The starting design was a 126-residue nanobody (VHH), modelled against the strands and adjoining loops of a sequence from Cytophagales fructose-6-phosphate aldolase, possibly a single domain of that protein.

Target: MYIIKVKGKAKIPNYIQIRDENFVLVAYFRADRPMKNMEKFGLEGKEEALEALILGLPFGKLQKLEL

Starting nanobody: QVQLQESGGGLVQPGSSLRLSCAASGFTFSNYLMHWVRQAPGKGPEWVSGIDQFSDFINYATSVKGRFSISRDNPSKTLYLQMNSLRPEDSAVYYCARDDLNGGFPSINQRGYDYRGQGTQVTVSS

Co-folded model of the target and the binder:
Amino acid sequence: MYIIKVKGKAKIPNYIQIRDENFVLVAYFRADRPMKNMEKFGLEGKEEALEALILGLPFGKLQKLEL
Amino acid sequence: QVQLQESGGGLVQPGSSLRLSCAASGFTFSNYLMHWVRQAPGKGPEWVSGIDQFSDFINYATSVKGRFSISRDNPSKTLYLQMNSLRPEDSAVYYCARDDLNGGFPSINQRGYDYRGQGTQVTVSS
């Protein structure tokens, strides 16, 4: 899976995209809120690690999601 | 005006190689993931390969993995597809597509293909 932080404009919040191995969008959520359905993505129990990863992500750059 | 112009197709024999090019203009090419998509007569579009902005992450459809190689040159705003060991089933019109990672309105299960050029025909026949 891949992750990218998308910069919000004006009053639009920053968002996170999760992409599968074929670059298909599989999750899309606010960067400042908990991700839903984490169990579905094999991320159960990794909520704090994901939050820390998101804080350090560059904007607009695709990265491998490894927690 | 976003423009994508594909070239490099042709009529070749099985086992041949071709190199496709896609010239981009009207947008900041280096900000976008790019894809190759192909469409054979009577079939829907088939994703072939994708590459991120910095060429750090590259993926292929199972049917072309090990035979095709995607690359990009951001200074010249050009996307490439090197196709080796071509087979009759690779015959299609090949399109490059911009992936709008920074677009405002993605839906789940989309790749975000916003723009395509005229395509370039690849025909592989014995």

With each chain numbered sequentially, not by an antibody convention, the nanobody's Leu33 and His35 (CDR1) and Phe57 and Asn59 (CDR2) gathered around target Phe23. CDR3 lay along the strand carrying target Leu25, pairing with its backbone through Asn109 and Gln110, while Asp99 formed a salt bridge with target Arg19.

All structures and outcomes here were computed rather than measured, each mutation being judged by how a predicted interface scored. Every step was made on the template, meaning the best design up to that point.

## Step 1: Positions 57, 99 and 108

Phe57→Trp + Asp99→Tyr + Ile108→Val was predicted to bind far more weakly than the start. In the template, Phe57 lay against target Tyr2, Phe23 and Leu62 through Lys64, Asp99 paired with target Arg19, and Ile108 covered target Leu25 through Ala27. The variant could not be placed reliably. A larger ring, a lost charge and a shorter aliphatic side chain could each have hurt, but their effects cannot be separated.

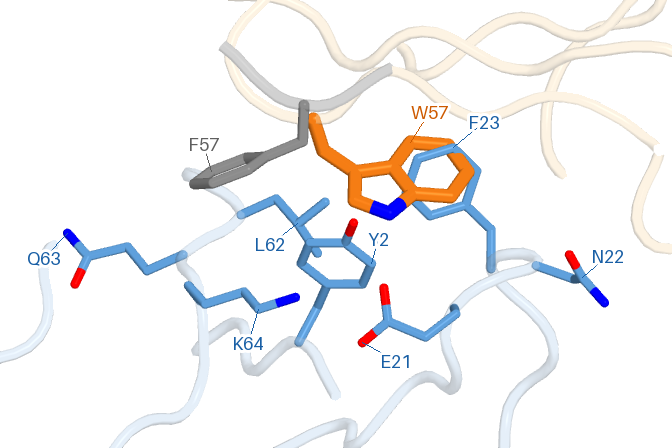
Phe57→Trp overlaid on the template's pose, with the old side chain gray, the new one orange, and target residues including Tyr2, Phe23 and Leu62 blue. Throughout, dashed lines are the polar contacts of just the one model drawn; a bond that most other predictions lack is treated as absent in the text.

## Step 2: Tyrosine at 59

Asn59→Tyr, in CDR2, gave a large predicted loss. The asparagine had hydrogen-bonded to target Tyr2 and the backbone of target Glu21 while resting against target Phe23. No dependable pose emerged for the variant, but a long aromatic side chain probably could not reproduce the compact amide's bonding geometry.

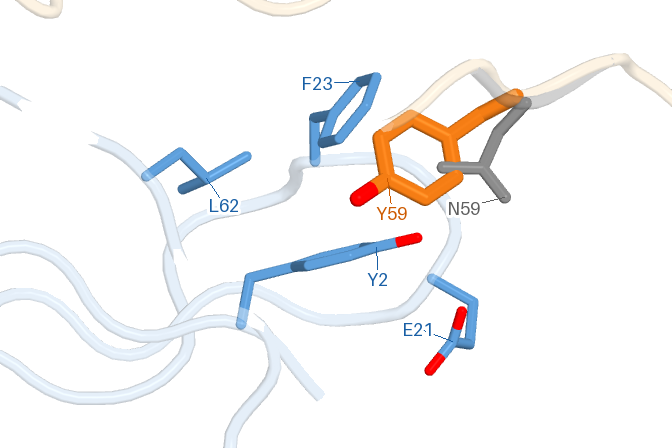
Asn59→Tyr superimposed on the template's pose, beside target Tyr2, Glu21 and Phe23.

## Step 3: Histidine at 33

With Leu33→His in CDR1, the modelled interface deteriorated sharply. Leucine had offered a nonpolar surface to target Phe23 and Leu62. A flat, more polar imidazole may suit that patch poorly, although the variant's placement was too uncertain to show its contacts.

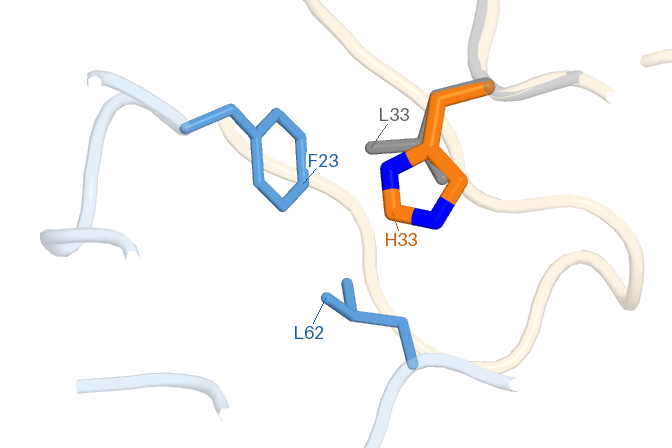
Leu33→His laid onto the template's pose, with target Phe23 and Leu62.

## Step 4: Glycine at 33

Leu33→Gly was far inferior by the score. It removed the side chain that had reached target Phe23 and Leu62, and left no trustworthy pose. Taken with the histidine result, this suggests that the position needs hydrophobic bulk of roughly leucine's shape.

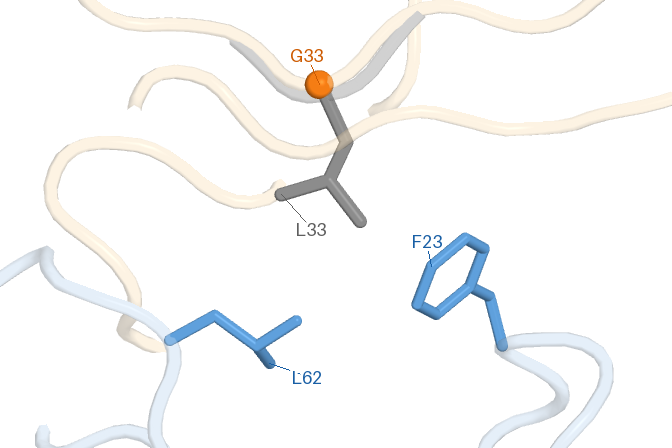
Leu33→Gly in the template's pose, facing target Phe23 and Leu62.

## Step 5: Histidine at 102

Asn102→His, in CDR3, was computed to be favorable, and the variant became the template. Both the old amide and the new ring only grazed target Val6, so the contacts do not explain the gain.

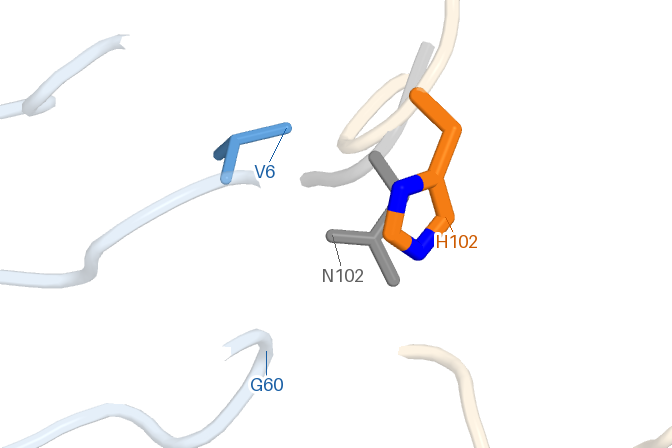
Asn102→His with target Val6 and Gly60.

## Step 6: Glutamine at 101

Leu101→Gln left predicted binding essentially unchanged and was not carried forward. This CDR3 leucine had rested on target Ile4. Glutamine gave up that contact and showed a backbone hydrogen bond to target Gln17, also seen in the starting design, while the nanobody's Leu33 and Asp52 picked up contacts with target Leu62. These small exchanges may have cancelled out.

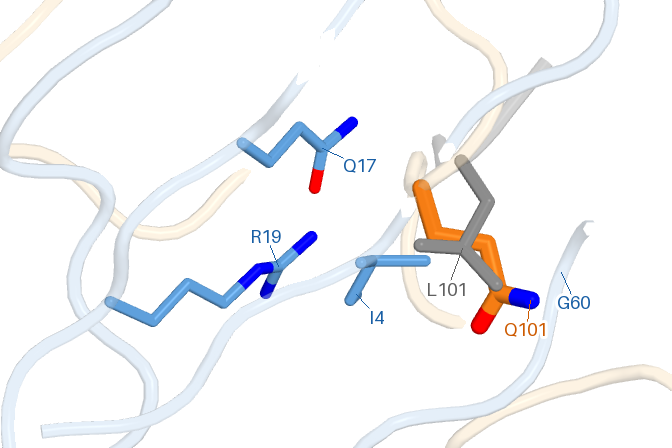
Leu101→Gln among target Ile4, Gln17 and Arg19.

## Step 7: Aspartate at 57

Phe57→Asp produced a steep predicted loss. The CDR2 phenyl ring had spanned target Tyr2, Phe23, Leu62, Gln63 and Lys64, and without it the nanobody had no well-defined placement. Aspartate is probably too short to cover that surface, and its charge would be costly to bury beside aromatic and aliphatic groups.

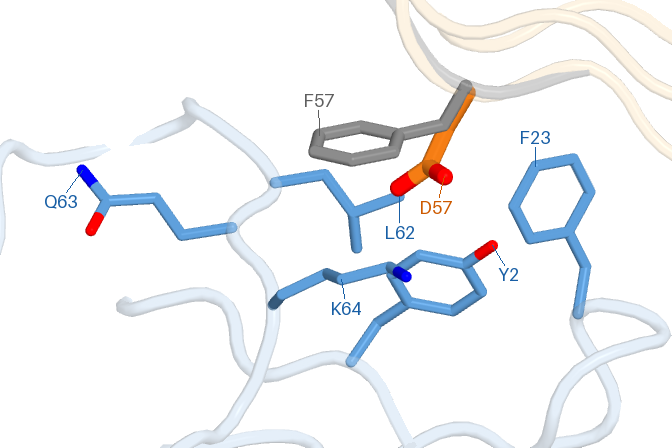
Phe57→Asp overlaid on the template's pose, near target Tyr2, Phe23 and Leu62.

## Step 8: Positions 53, 101 and 103

Gln53→Ser + Leu101→Ile + Gly103→Ser was predicted to bind more tightly, and all three mutations entered the template. In CDR2, Ser53 lacked the glutamine's hydrogen bond to the backbone of target Gly60, and neighbouring Phe54 lost touch with target Lys61. In CDR3, Ile101 kept the contact with target Ile4 and made the backbone hydrogen bond to target Gln17. Ser103 just brushed target Tyr28, where glycine had made no consistent contact.

A β-branched residue and one fewer glycine might have steadied the loop, but the contacts give no clear explanation, and no single mutation can take the credit.

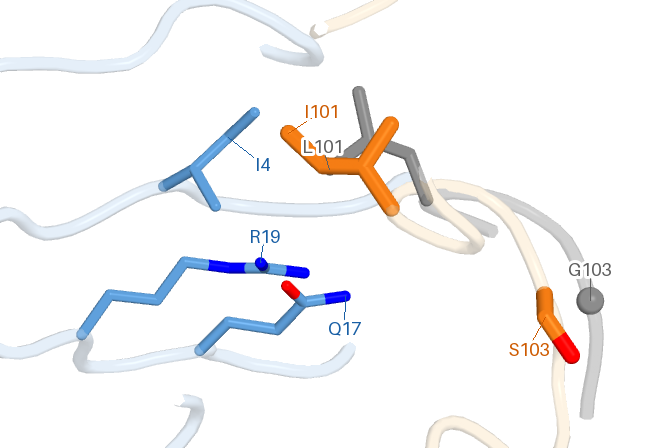
Leu101→Ile + Gly103→Ser with target Ile4, Gln17 and Arg19.

## Step 9: Methionine at 50

Gly50→Met, in CDR2, was computed to be strongly unfavorable. Glycine had scarcely reached target Phe23, whereas methionine pressed against it, and the pose shifted. The nanobody's Leu33 and His35 both lost target Phe23, and framework Trp47 lost target Asn22. Leu33 now met target Ile4 and Leu62, and nanobody Asn31 met target Phe59. The likely reading is that glycine leaves room for the target's ring, and that filling this space displaces the residues around it.

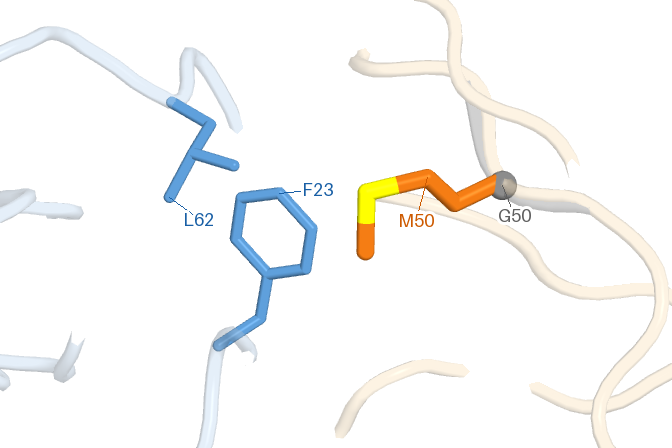
Gly50→Met beside target Phe23 and Leu62, with the old nanobody laid onto the new pose.

## Step 10: Aspartate at 57 on the updated template

Phe57→Asp, now on the template from step 8, was predicted to bind much more weakly. The ring had still been covering target Tyr2, Phe23 and Leu62 through Lys64, and again the variant could not be positioned with confidence. The intervening mutations had apparently not reduced the dependence on this phenylalanine.

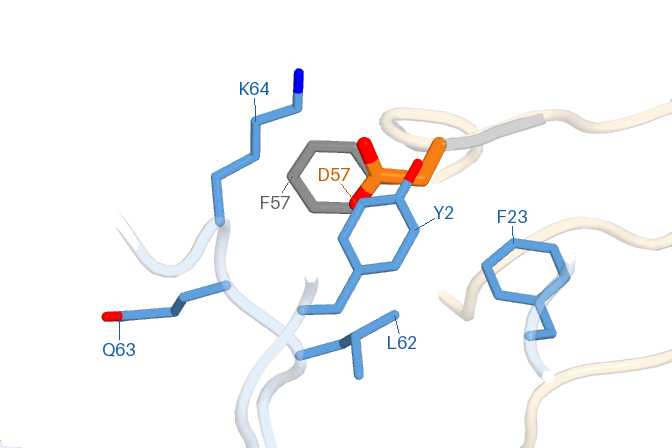
Phe57→Asp on the updated template's pose, with target Tyr2, Phe23 and Leu62 through Lys64.

## Step 11: Leucine at 104

The modelled interface improved with Gly104→Leu, which was carried forward. Glycine had made only glancing contact with target Tyr28. Leucine reached from CDR3 to target Val6, Gly8, Lys9 and Ile12, and its backbone hydrogen-bonded to target Tyr28. The nanobody's His102 also settled against target Gly60, and its Phe105 against target Ile12. The gain plausibly came from burying a largely nonpolar patch that had gone unused, perhaps helped by a less flexible loop.

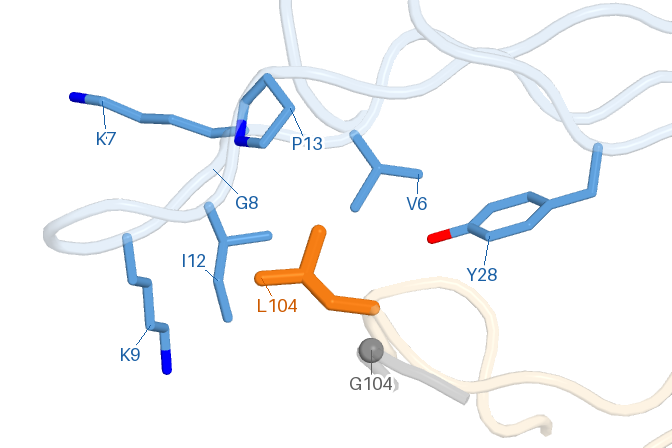
Gly104→Leu amid target Val6, Gly8, Lys9, Ile12 and Tyr28.

## Step 12: Tyrosine at 110

Gln110→Tyr was level with the template by the score, so glutamine stayed. Either residue made the same main-chain hydrogen bond from CDR3 to target Leu25, an interaction that asks little of the side chain. An added contact between nanobody Ile108 and target Tyr28 brought no evident benefit.

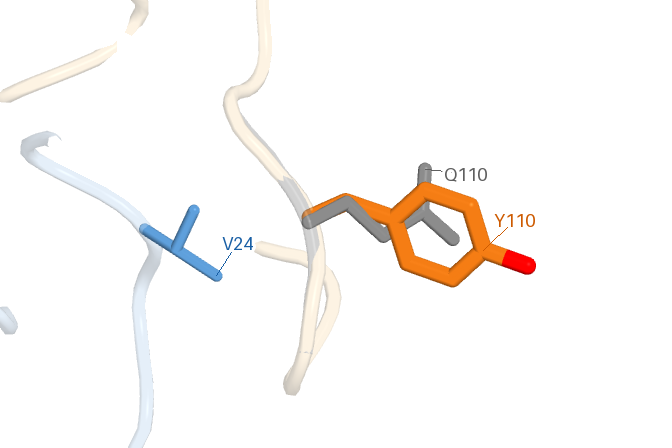
Gln110→Tyr next to target Val24.

## Step 13: Isoleucine at 59

A large predicted loss followed Asn59→Ile. Isoleucine lay against target Asn22 and Phe23 but could not make the amide's hydrogen bonds to target Tyr2 and Glu21. The nanobody's Trp47 lost target Asn22 and its Phe57 lost target Gln63 and Lys64, although its Phe54 regained target Lys61. Together with the tyrosine result, this points to a need for a small, precisely placed polar group.

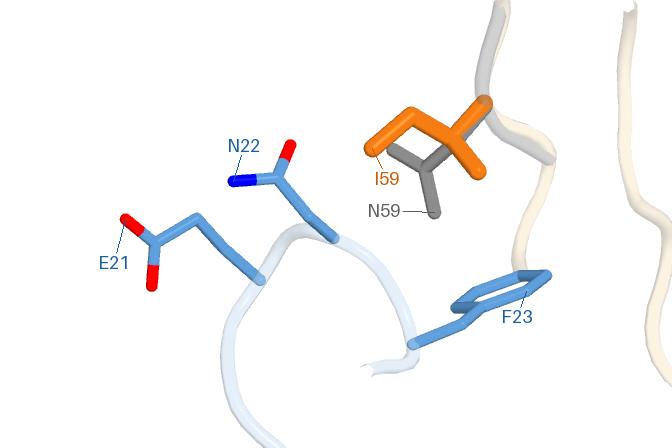
Asn59→Ile near target Glu21, Asn22 and Phe23, with the old nanobody superimposed on the new pose.

## Step 14: Tryptophan at 109

Asn109→Trp, in CDR3, was inferior by the score. Tryptophan kept the main-chain bond to target Leu25 and added contacts with target Val26, Lys40 and Phe41, while nanobody Arg111 came to rest on target Asn22. However, nanobody Gln110 lost its own backbone bond to target Leu25. Accommodating the indole may have disturbed the strand pairing at a cost that the extra packing did not repay.

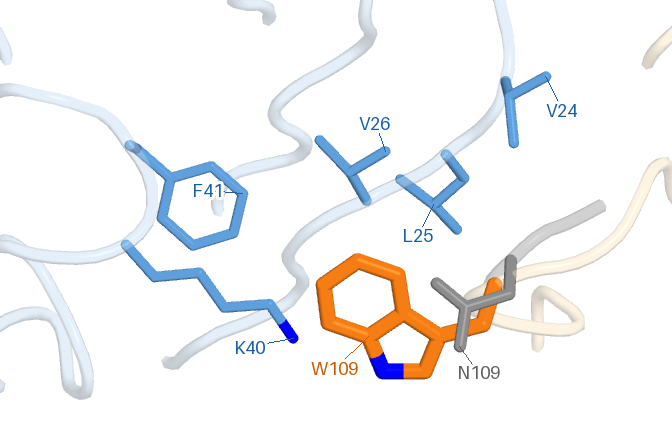
Asn109→Trp with target Leu25, Val26, Lys40 and Phe41.

## Step 15: Positions 57, 104 and 105

Phe57→Met + Leu104→Asn + Phe105→Glu made the modelled interface deteriorate severely. In the template, Phe57 covered the surface around target Phe23, Leu104 occupied the patch by target Val6 and Ile12, and Phe105 also leaned on target Ile12. The variant had no reliable pose. Losing the CDR2 ring and making two hydrophobic CDR3 residues polar are both plausible causes, but this step does not distinguish them.

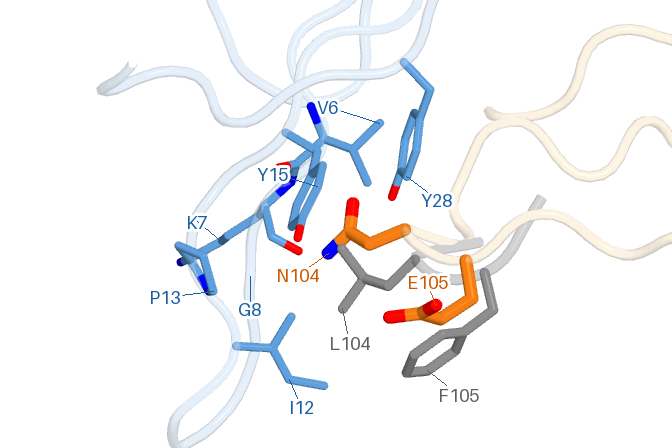
Leu104→Asn + Phe105→Glu overlaid on the template's pose, near target Val6, Ile12 and Tyr28.

## Step 16: Phenylalanine at 110

Gln110→Phe was computed to be about neutral and was not kept. The backbone bond to target Leu25 persisted, while nanobody Ile108 exchanged its contact with target Val26 for one with target Tyr28. As with tyrosine, the position seemed to contribute mainly through its main chain.

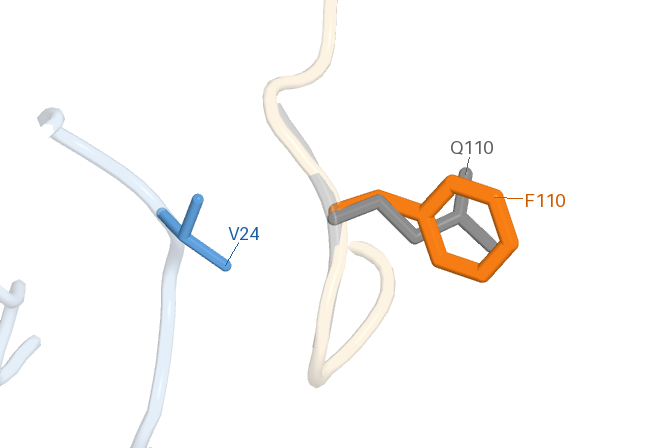
Gln110→Phe alongside target Val24.

## The resulting design

The best of the series was the template from step 11, carrying Gln53→Ser + Leu101→Ile + Asn102→His + Gly103→Ser + Gly104→Leu. It was predicted to bind far more tightly than the start, and its interface was modelled with confidence.

Final nanobody: QVQLQESGGGLVQPGSSLRLSCAASGFTFSNYLMHWVRQAPGKGPEWVSGIDSFSDFINYATSVKGRFSISRDNPSKTLYLQMNSLRPEDSAVYYCARDDIHSLFPSINQRGYDYRGQGTQVTVSS

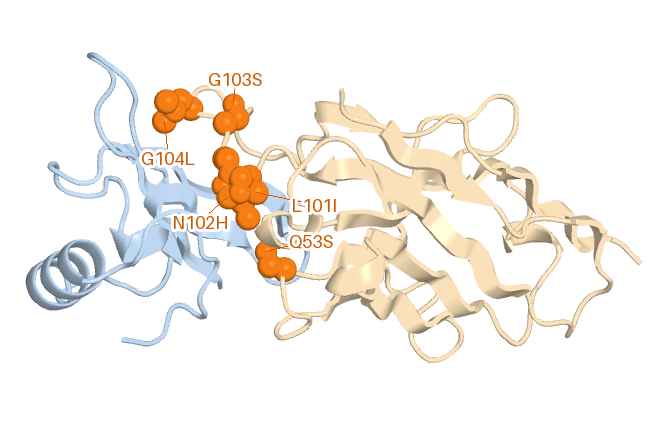
The whole final complex, with the target pale blue, the nanobody pale orange, and side chains that differ from the start as orange spheres.

## What this target wants

The predictions favor a close fit around target Phe23. On the nanobody, that means an aliphatic leucine at 33, an aromatic phenylalanine at 57, a small hydrogen-bonding asparagine at 59 and the space left by glycine at 50. Every substitution tried at these positions, alone or in combination, came with a large predicted loss.

In CDR3, they favor a hydrophobic side chain at 104 reaching target Val6 and Ile12, and histidine over asparagine at 102. Isoleucine at 101, against target Ile4, was favorable in the company of serines at 53 and 103, but was never tested alone. Nor was the salt bridge from Asp99 to target Arg19, which persisted in the final design. Nanobody positions 109 and 110 appear to serve mainly by pairing with the backbone of target Leu25, and 110 accepted an amide or an aromatic ring equally well.

The changes to avoid, by these predictions, are shrinking or adding polarity to the nanobody's hydrophobic residues at 33 and 57, replacing the amide at 59 with a hydrophobic or aromatic group, and adding bulk at 50 or 109, where new contacts came at the expense of existing ones.